Biochemist: Which surface of the Bacillaceae RNA 2',3'-cyclic phosphodiesterase does this minibinder cover?

Structural biologist: A stretch of strands and neighbouring loops, mixing aromatic and charged side chains. Every structure and binding outcome here is computed; none is measured.

Biochemist: The target is MNNKHHFIGVKVSDKVSQVLIGKQEELDVSHYFKKVVSKEDFHLTLLFLGGWEKTHTLWERLKMTLTQRTFSLTLNSIGYFGKEAEPRVIWGGVAQSDALFNLHKNIICLAQESGFPLEKRPFKPHITIAKSLKASSFNQSLYLEQEVSWDVDTLHLFEVNPGKRPMYTSVSKIELSR

The starting binder is SFADFMERQLEQGVVGSSLERLYENPELLDVLPFATLARAAAELGIEEEVARSGDRTPARLRARIRERIDDLF

The predicted pose of the binder on its target:
């Protein structure tokens, strides 16, 4: 038996959500994929904790020690995980951001100090919009015509609720200072 | 190796970063021993479902684990 799954992440603005919904419609993702991410569920994951029993202890430590200020992210691409003709996941990508990567590094460091086992690997920030390909192929052009930016002002502890809408519920948050 | 790292996480009940890596690169399921796949299924809460299935081949187990991981992310 496993605890509820949690992850630390950020939400997108309403404007970015509308752009992502527009891409879902343009790419006809509901025809090709089993799972289409609802606008309430768009997020960028910073650390997936799964069912770790020290999740709330880590989160409280982050609330007490986090000094990250509000920063901007820019949605600048559409990409995929999987094979080019058979993508498993379609996502929105973000422009390189020192603030985002430093935030991720700080969360990772605190998690490691708290006993969360980690391996070195690249951080690949992304906002999933569709997953679980059900068609034999998907050959649509993956591009974003115009970049859109938003302010990240809140860090969330999300709980995963499979089969529900919304699937991801913010159960606690940290408001970043200006 | 990834297999060694994930086995260690499973022993400690702290598998989140391995699950995230599998979400990004599901072909890594192919490098996991069957015993490790079975332990991952237990961690993902699908152990009873897999046990009741009449077909417990490694390929079917990997497919079910992949599907469950996709539900987390």
């Amino acid at each position: 038996m496993n605890n509820k799954h949690h992850f630390i992440g950020v939400k997108v603005s309403d404007k970015v959500s509308q752009v992502l919904i527009g891409k879902q419609e343009e790419l006809d993702v509901s025809h090709y994929f089993k799972k289409v991410v609802s606008k309430e569920d768009f997020h960028l994951t910073l650390l997936f904790l799964g069912g770790w029993e020290k999740t709330h202890t880590l989160w409280e430590r982050l609330k007490m020690t986090l000094t990250q200020r509000t920063f901007s992210l820019t949605l600048n691409s559409i990409g995929y995980f999987g094979k080019e003709a058979e993508p498993r996941v379609i996502w929105g990508g973000v422009a390189q951001s020192d603030a985002l990567f430093n935030l991720h590094k700080n969360i990772i460091c605190l998690a490691q100090e708290s006993g969360f086992p980690l391996e070195k690997r690249p951080f690949k920030p992304h906002i999933t919009i569709a997953k679980s390909l059900k068609a034999s192929s998907f050959n649509q052009s993956l591009y974003l015509e115009q970049e859109v930016s938003w302010d990240v002002d809140t860090l969330h502890l999300f709980e995963v609720n499979p089969g529900k809408r919304p699937m991801y519920t913010s159960v606690s948050k940290i408001e970043l200072s200006r | 190796s990834f297999a060694d790292f994930m086995e260690r996480q499973l022993e400690q009940g702290v598998v989140g970063s391995s699950l995230e890596r599998l979400y990004e690169n599901p072909e890594l399921l192919d490098v996991l021993p069957f015993a490790t796949l079975a332990r991952a299924a237990a961690e993902l809460g699908i152990e009873e479902e897999v046990a009741r299935s009449g077909d417990r081949t490694p390929a079917r187990l990997r497919a079910r684990i992949r599907e469950r991981i996709d539900d987390l992310f």

What does V14A do?

Structural biologist: It is predicted to be helpful and becomes the running best. In a binder loop, alanine rests against the target's Trp52, Phe116 and Pro117, just as valine does. The partners are unchanged, but a smaller side chain may settle more easily among those rings.

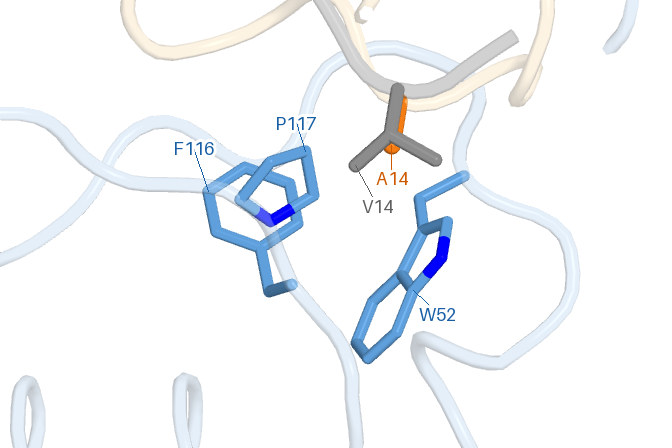
V14A beside target Trp52, Phe116 and Pro117, with the old side chain gray, the new one orange and target residues blue. Each close-up shows one of several predicted models, with close polar atoms joined by dashes; some don't hold up in repeat predictions, and the text doesn't count them.

Biochemist: And L72V, in helix 6?

Structural biologist: The prediction is harmful, so leucine stays. Leucine touches target His5 and Phe48. Valine keeps Phe48 and adds a backbone hydrogen bond to target Tyr168, but seems too short to reach His5.

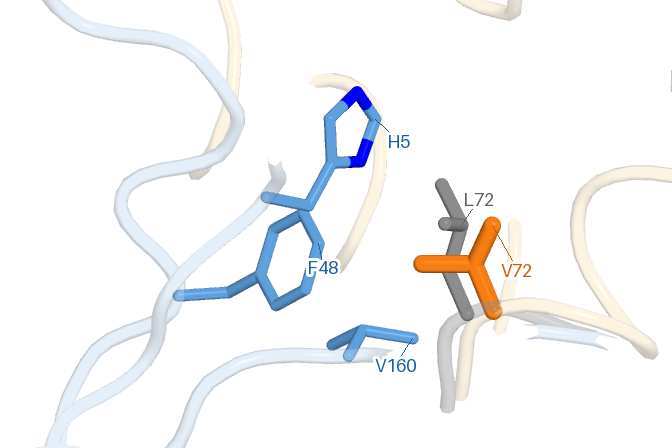
L72V with target His5, Phe48 and Val160.

Biochemist: What about D70S, in the same helix?

Structural biologist: It is predicted to be harmless, with no real gain, so aspartate remains. Serine keeps the backbone hydrogen bond to target Lys131 and trades a hydrogen bond with Ser132 for one with Lys35, apparently an even exchange.

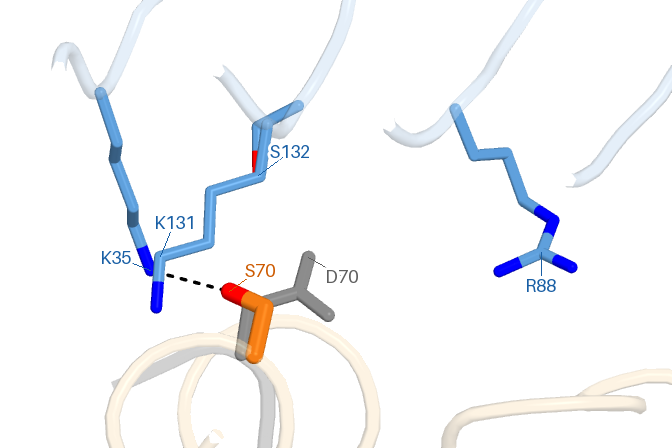
D70S with target Lys35, Arg88, Lys131 and Ser132.

Biochemist: How does F73E fare at the binder's tail?

Structural biologist: It comes out as harmful and is dropped. Glutamate still meets target Phe48 and Tyr168, and adds a backbone hydrogen bond to Lys131. A charged group is probably a poorer neighbour for the Phe48 ring than a nonpolar one.

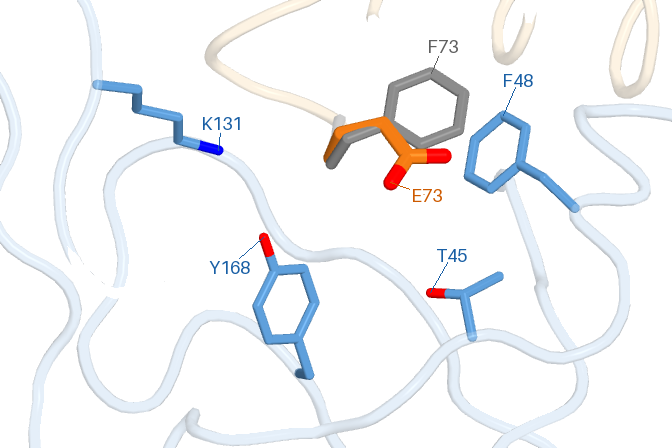
F73E with target Thr45, Phe48, Lys131 and Tyr168.

Biochemist: What happens with F5R, in helix 1?

Structural biologist: This is predicted to be very helpful, giving a new running best. Phenylalanine lies along target Pro117, Leu118 and Glu119, whereas arginine forms a salt bridge with Glu119. Binder Phe2 and Gln9 also engage Glu119, so the benefit may come from a long, flexible side chain and its neighbours settling together.

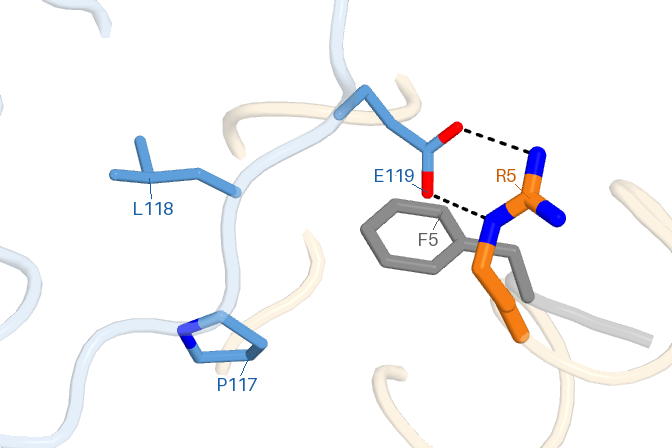
F5R with target Pro117, Leu118 and Glu119.

Biochemist: And R5Q at that position?

Structural biologist: It is predicted to be very harmful, and arginine stays. Glutamine hardly reaches target Glu119. The salt bridge goes, as do Glu119's contact with binder Phe2 and its hydrogen bonds with Gln9 and Ser17. A shorter polar side chain seems to fit poorly.

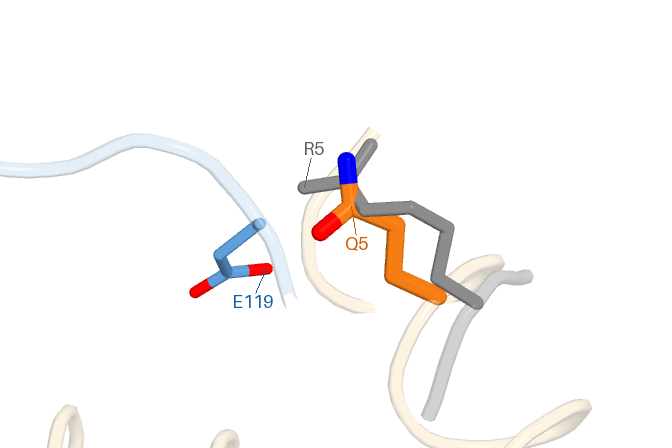
R5Q with target Glu119.

Biochemist: What does A14T do?

Structural biologist: The predicted effect is harmful, so alanine is kept. Threonine retains target Trp52 and Pro117 but loses Phe116. Its branch and hydroxyl presumably sit less comfortably in this nonpolar patch than a methyl group.

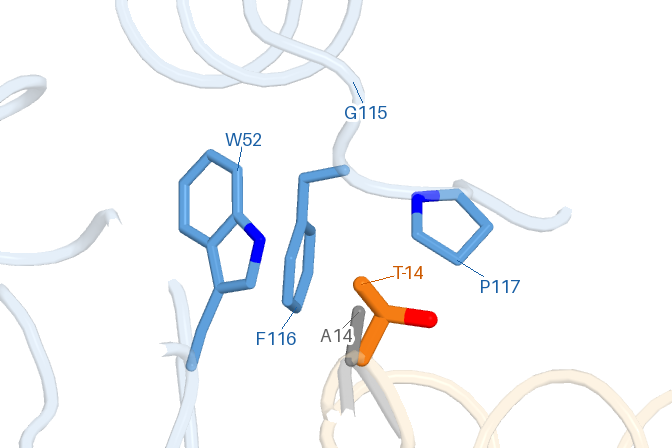
A14T with target Trp52, Gly115, Phe116 and Pro117.

Biochemist: How about V15Y+E20Q+F73M?

Structural biologist: Together they are predicted to be helpful, and this design becomes the running best. In helix 2, Val15 has no lasting target contact, while tyrosine leans on target His5 and hydrogen bonds to it. Gln20 gives up glutamate's salt bridge with target Arg121 and its hold on Phe48. Met73 keeps the tail against Phe48, with a backbone hydrogen bond to Tyr168. No single substitution can take the credit.

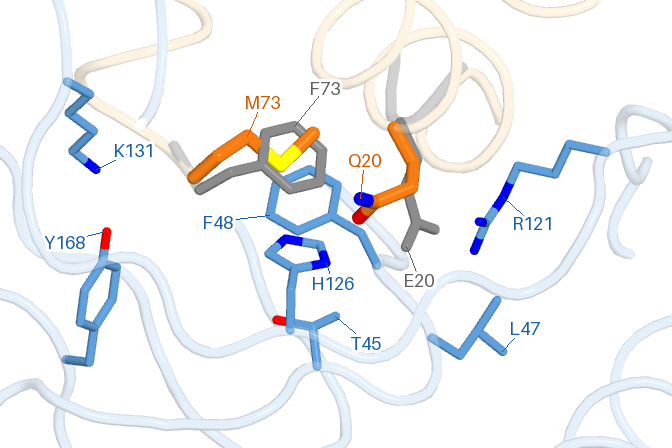
F73M and E20Q with target residues including Phe48, Arg121 and Tyr168.

Biochemist: And F2P+L44A+D70E?

Structural biologist: That design is predicted to be very harmful and is discarded. Pro2 loses phenylalanine's contact with target Glu119, while position 44, in helix 4, only grazes the target either way. Glu70 preserves aspartate's links to target Arg88, Lys131 and Ser132, but not Lys35. Binder Ala14 also leaves Trp52 and Phe116. The blame cannot be divided.

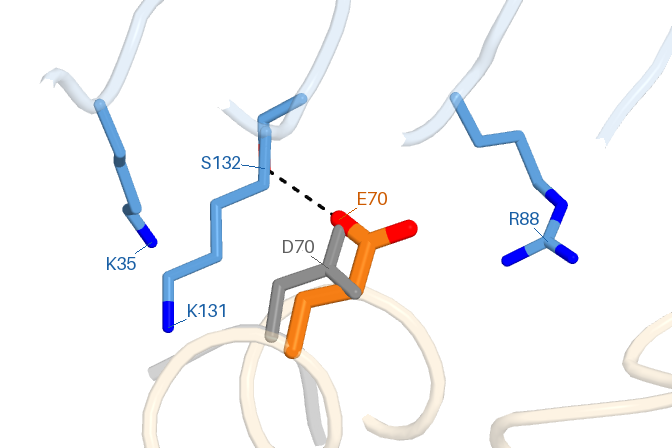
D70E with target Lys35, Arg88, Lys131 and Ser132.

Biochemist: What about S17V, in helix 2?

Structural biologist: Strongly harmful, by the prediction, so serine stays. It nestles against target Leu118 and Glu119 and hydrogen bonds to the Glu119 backbone. Valine, lacking a hydroxyl, makes no stable contact, and binder Arg5 loses its salt bridge too. Serine likely helps position the binder on this loop.

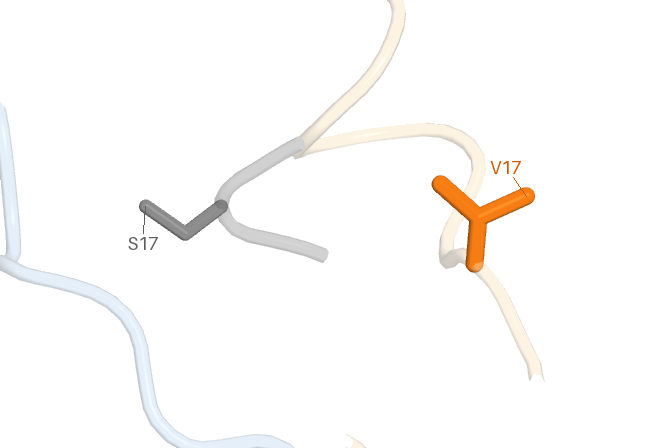
S17V, with the old binder superimposed on the new pose and no target residue near enough to draw.

Biochemist: How does A14L+S18D+A42Q do?

Structural biologist: It is predicted to be very harmful, and the running best stands. Leu14 loses alanine's contacts with target Trp52, Phe116 and Pro117. Asp18 puts a negative charge near target Glu119, which serine only brushes, and Gln42 loses alanine's faint touch on target Met1. Crowding and repulsion are both plausible, but neither is isolated.

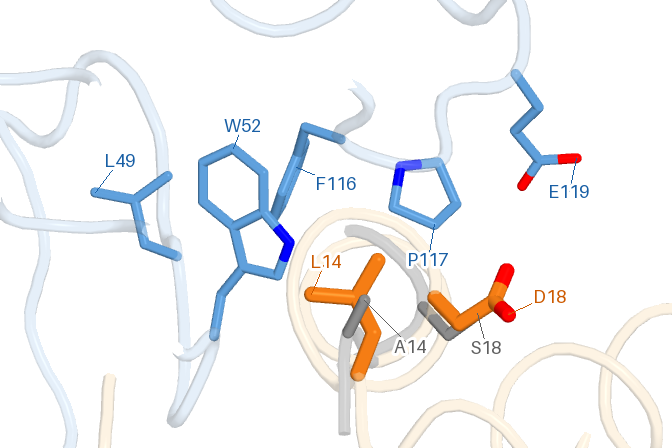
A14L and S18D with target Leu49, Trp52, Phe116, Pro117 and Glu119.

Biochemist: And F2M+Y23F+E24I?

Structural biologist: The combination is predicted to be very harmful and is not kept. Met2 lets go of target Glu119. In helix 2, Phe23 and Ile24 still touch target Phe81, but tyrosine's hydrogen bond to Thr128 and glutamate's salt bridge with Arg121 disappear. Any of these losses could contribute.

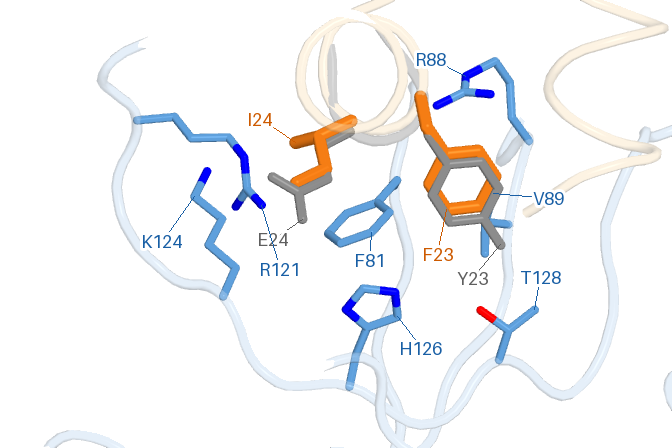
Y23F and E24I with target residues including Phe81, Arg121 and Thr128.

Biochemist: What does G13M do?

Structural biologist: It is predicted to be harmful, so glycine remains. Glycine skims target Gly51 and Trp52, and methionine finds no steady partner. The contacts explain little, though this binder loop may need glycine's flexibility.

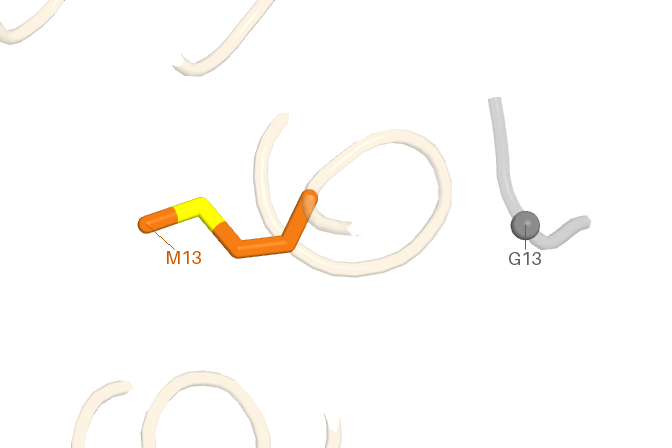
G13M, with the old binder overlaid on the new pose and no target residue close enough to show.

Biochemist: How about R5M?

Structural biologist: Harmless is the prediction, with no advantage, so arginine is retained. Methionine lies against target Glu119 without a salt bridge, and binder Gln9 and Ser17 lose their hydrogen bonds there. The charge therefore seems dispensable in this design. Contacts alone don't explain why methionine fares so differently from glutamine, though it keeps closer hold of Glu119.

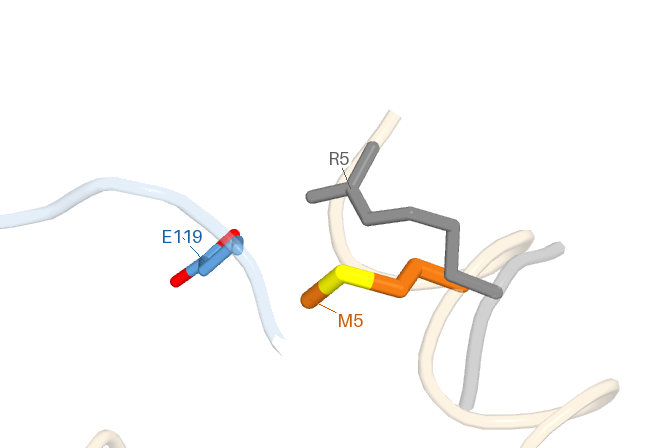
R5M with target Glu119.

Biochemist: And D70R?

Structural biologist: It is predicted to be harmful, and aspartate stays. Arginine keeps the backbone bond to target Lys131, but replaces the salt bridge with Arg88 by a close approach of like charges. Since neutral serine is tolerated earlier, repulsion or bulk is the likelier cause.

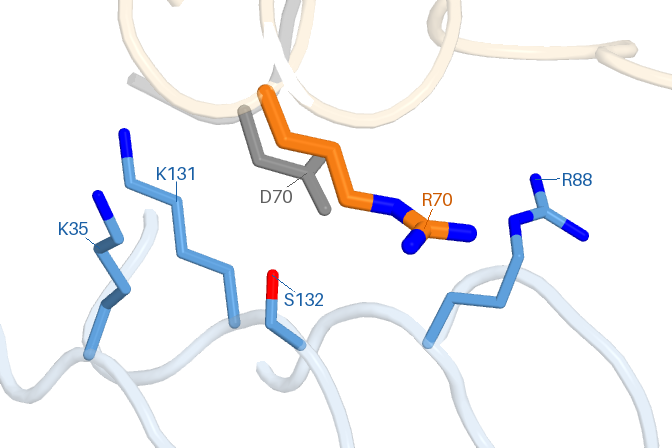
D70R with target Lys35, Arg88, Lys131 and Ser132.

Biochemist: Which design is best overall?

Structural biologist: The one carrying F5R+V14A+V15Y+E20Q+F73M, predicted to be far better than the start, with a confidently modelled interface: SFADRMERQLEQGAYGSSLQRLYENPELLDVLPFATLARAAAELGIEEEVARSGDRTPARLRARIRERIDDLM

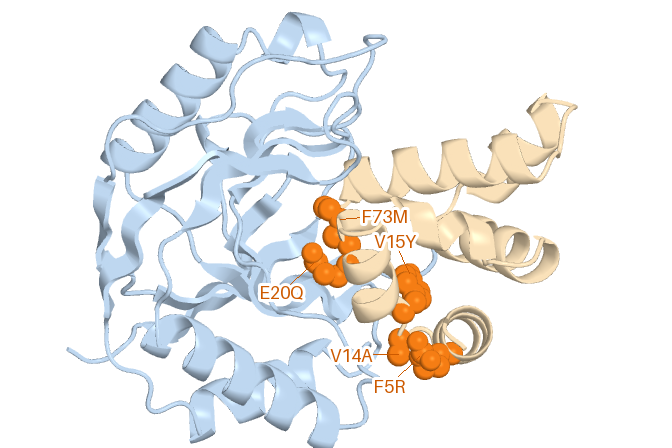
The whole final complex, with the target pale blue, the binder pale orange and side chains that differ from the start as orange spheres.

Biochemist: So what does this target want from a binder?

Structural biologist: Along the target loop from Phe116 to Glu119, the predictions favor a small nonpolar residue at binder position 14, glycine before it, serine at 17, and arginine or methionine at 5. Near target His5 and Phe48, they favor leucine at 72 and a nonpolar residue at 73. Aspartate or serine suits position 70, facing the target's lysines and Arg88.

Binder Phe2, Tyr15, Tyr23 and Glu24 also carry the interface, but change only in combinations, so their individual worth is uncertain. The predictions argue against glutamine at 5, methionine at 13, threonine at 14, valine at 17 or 72, arginine at 70 and glutamate at 73.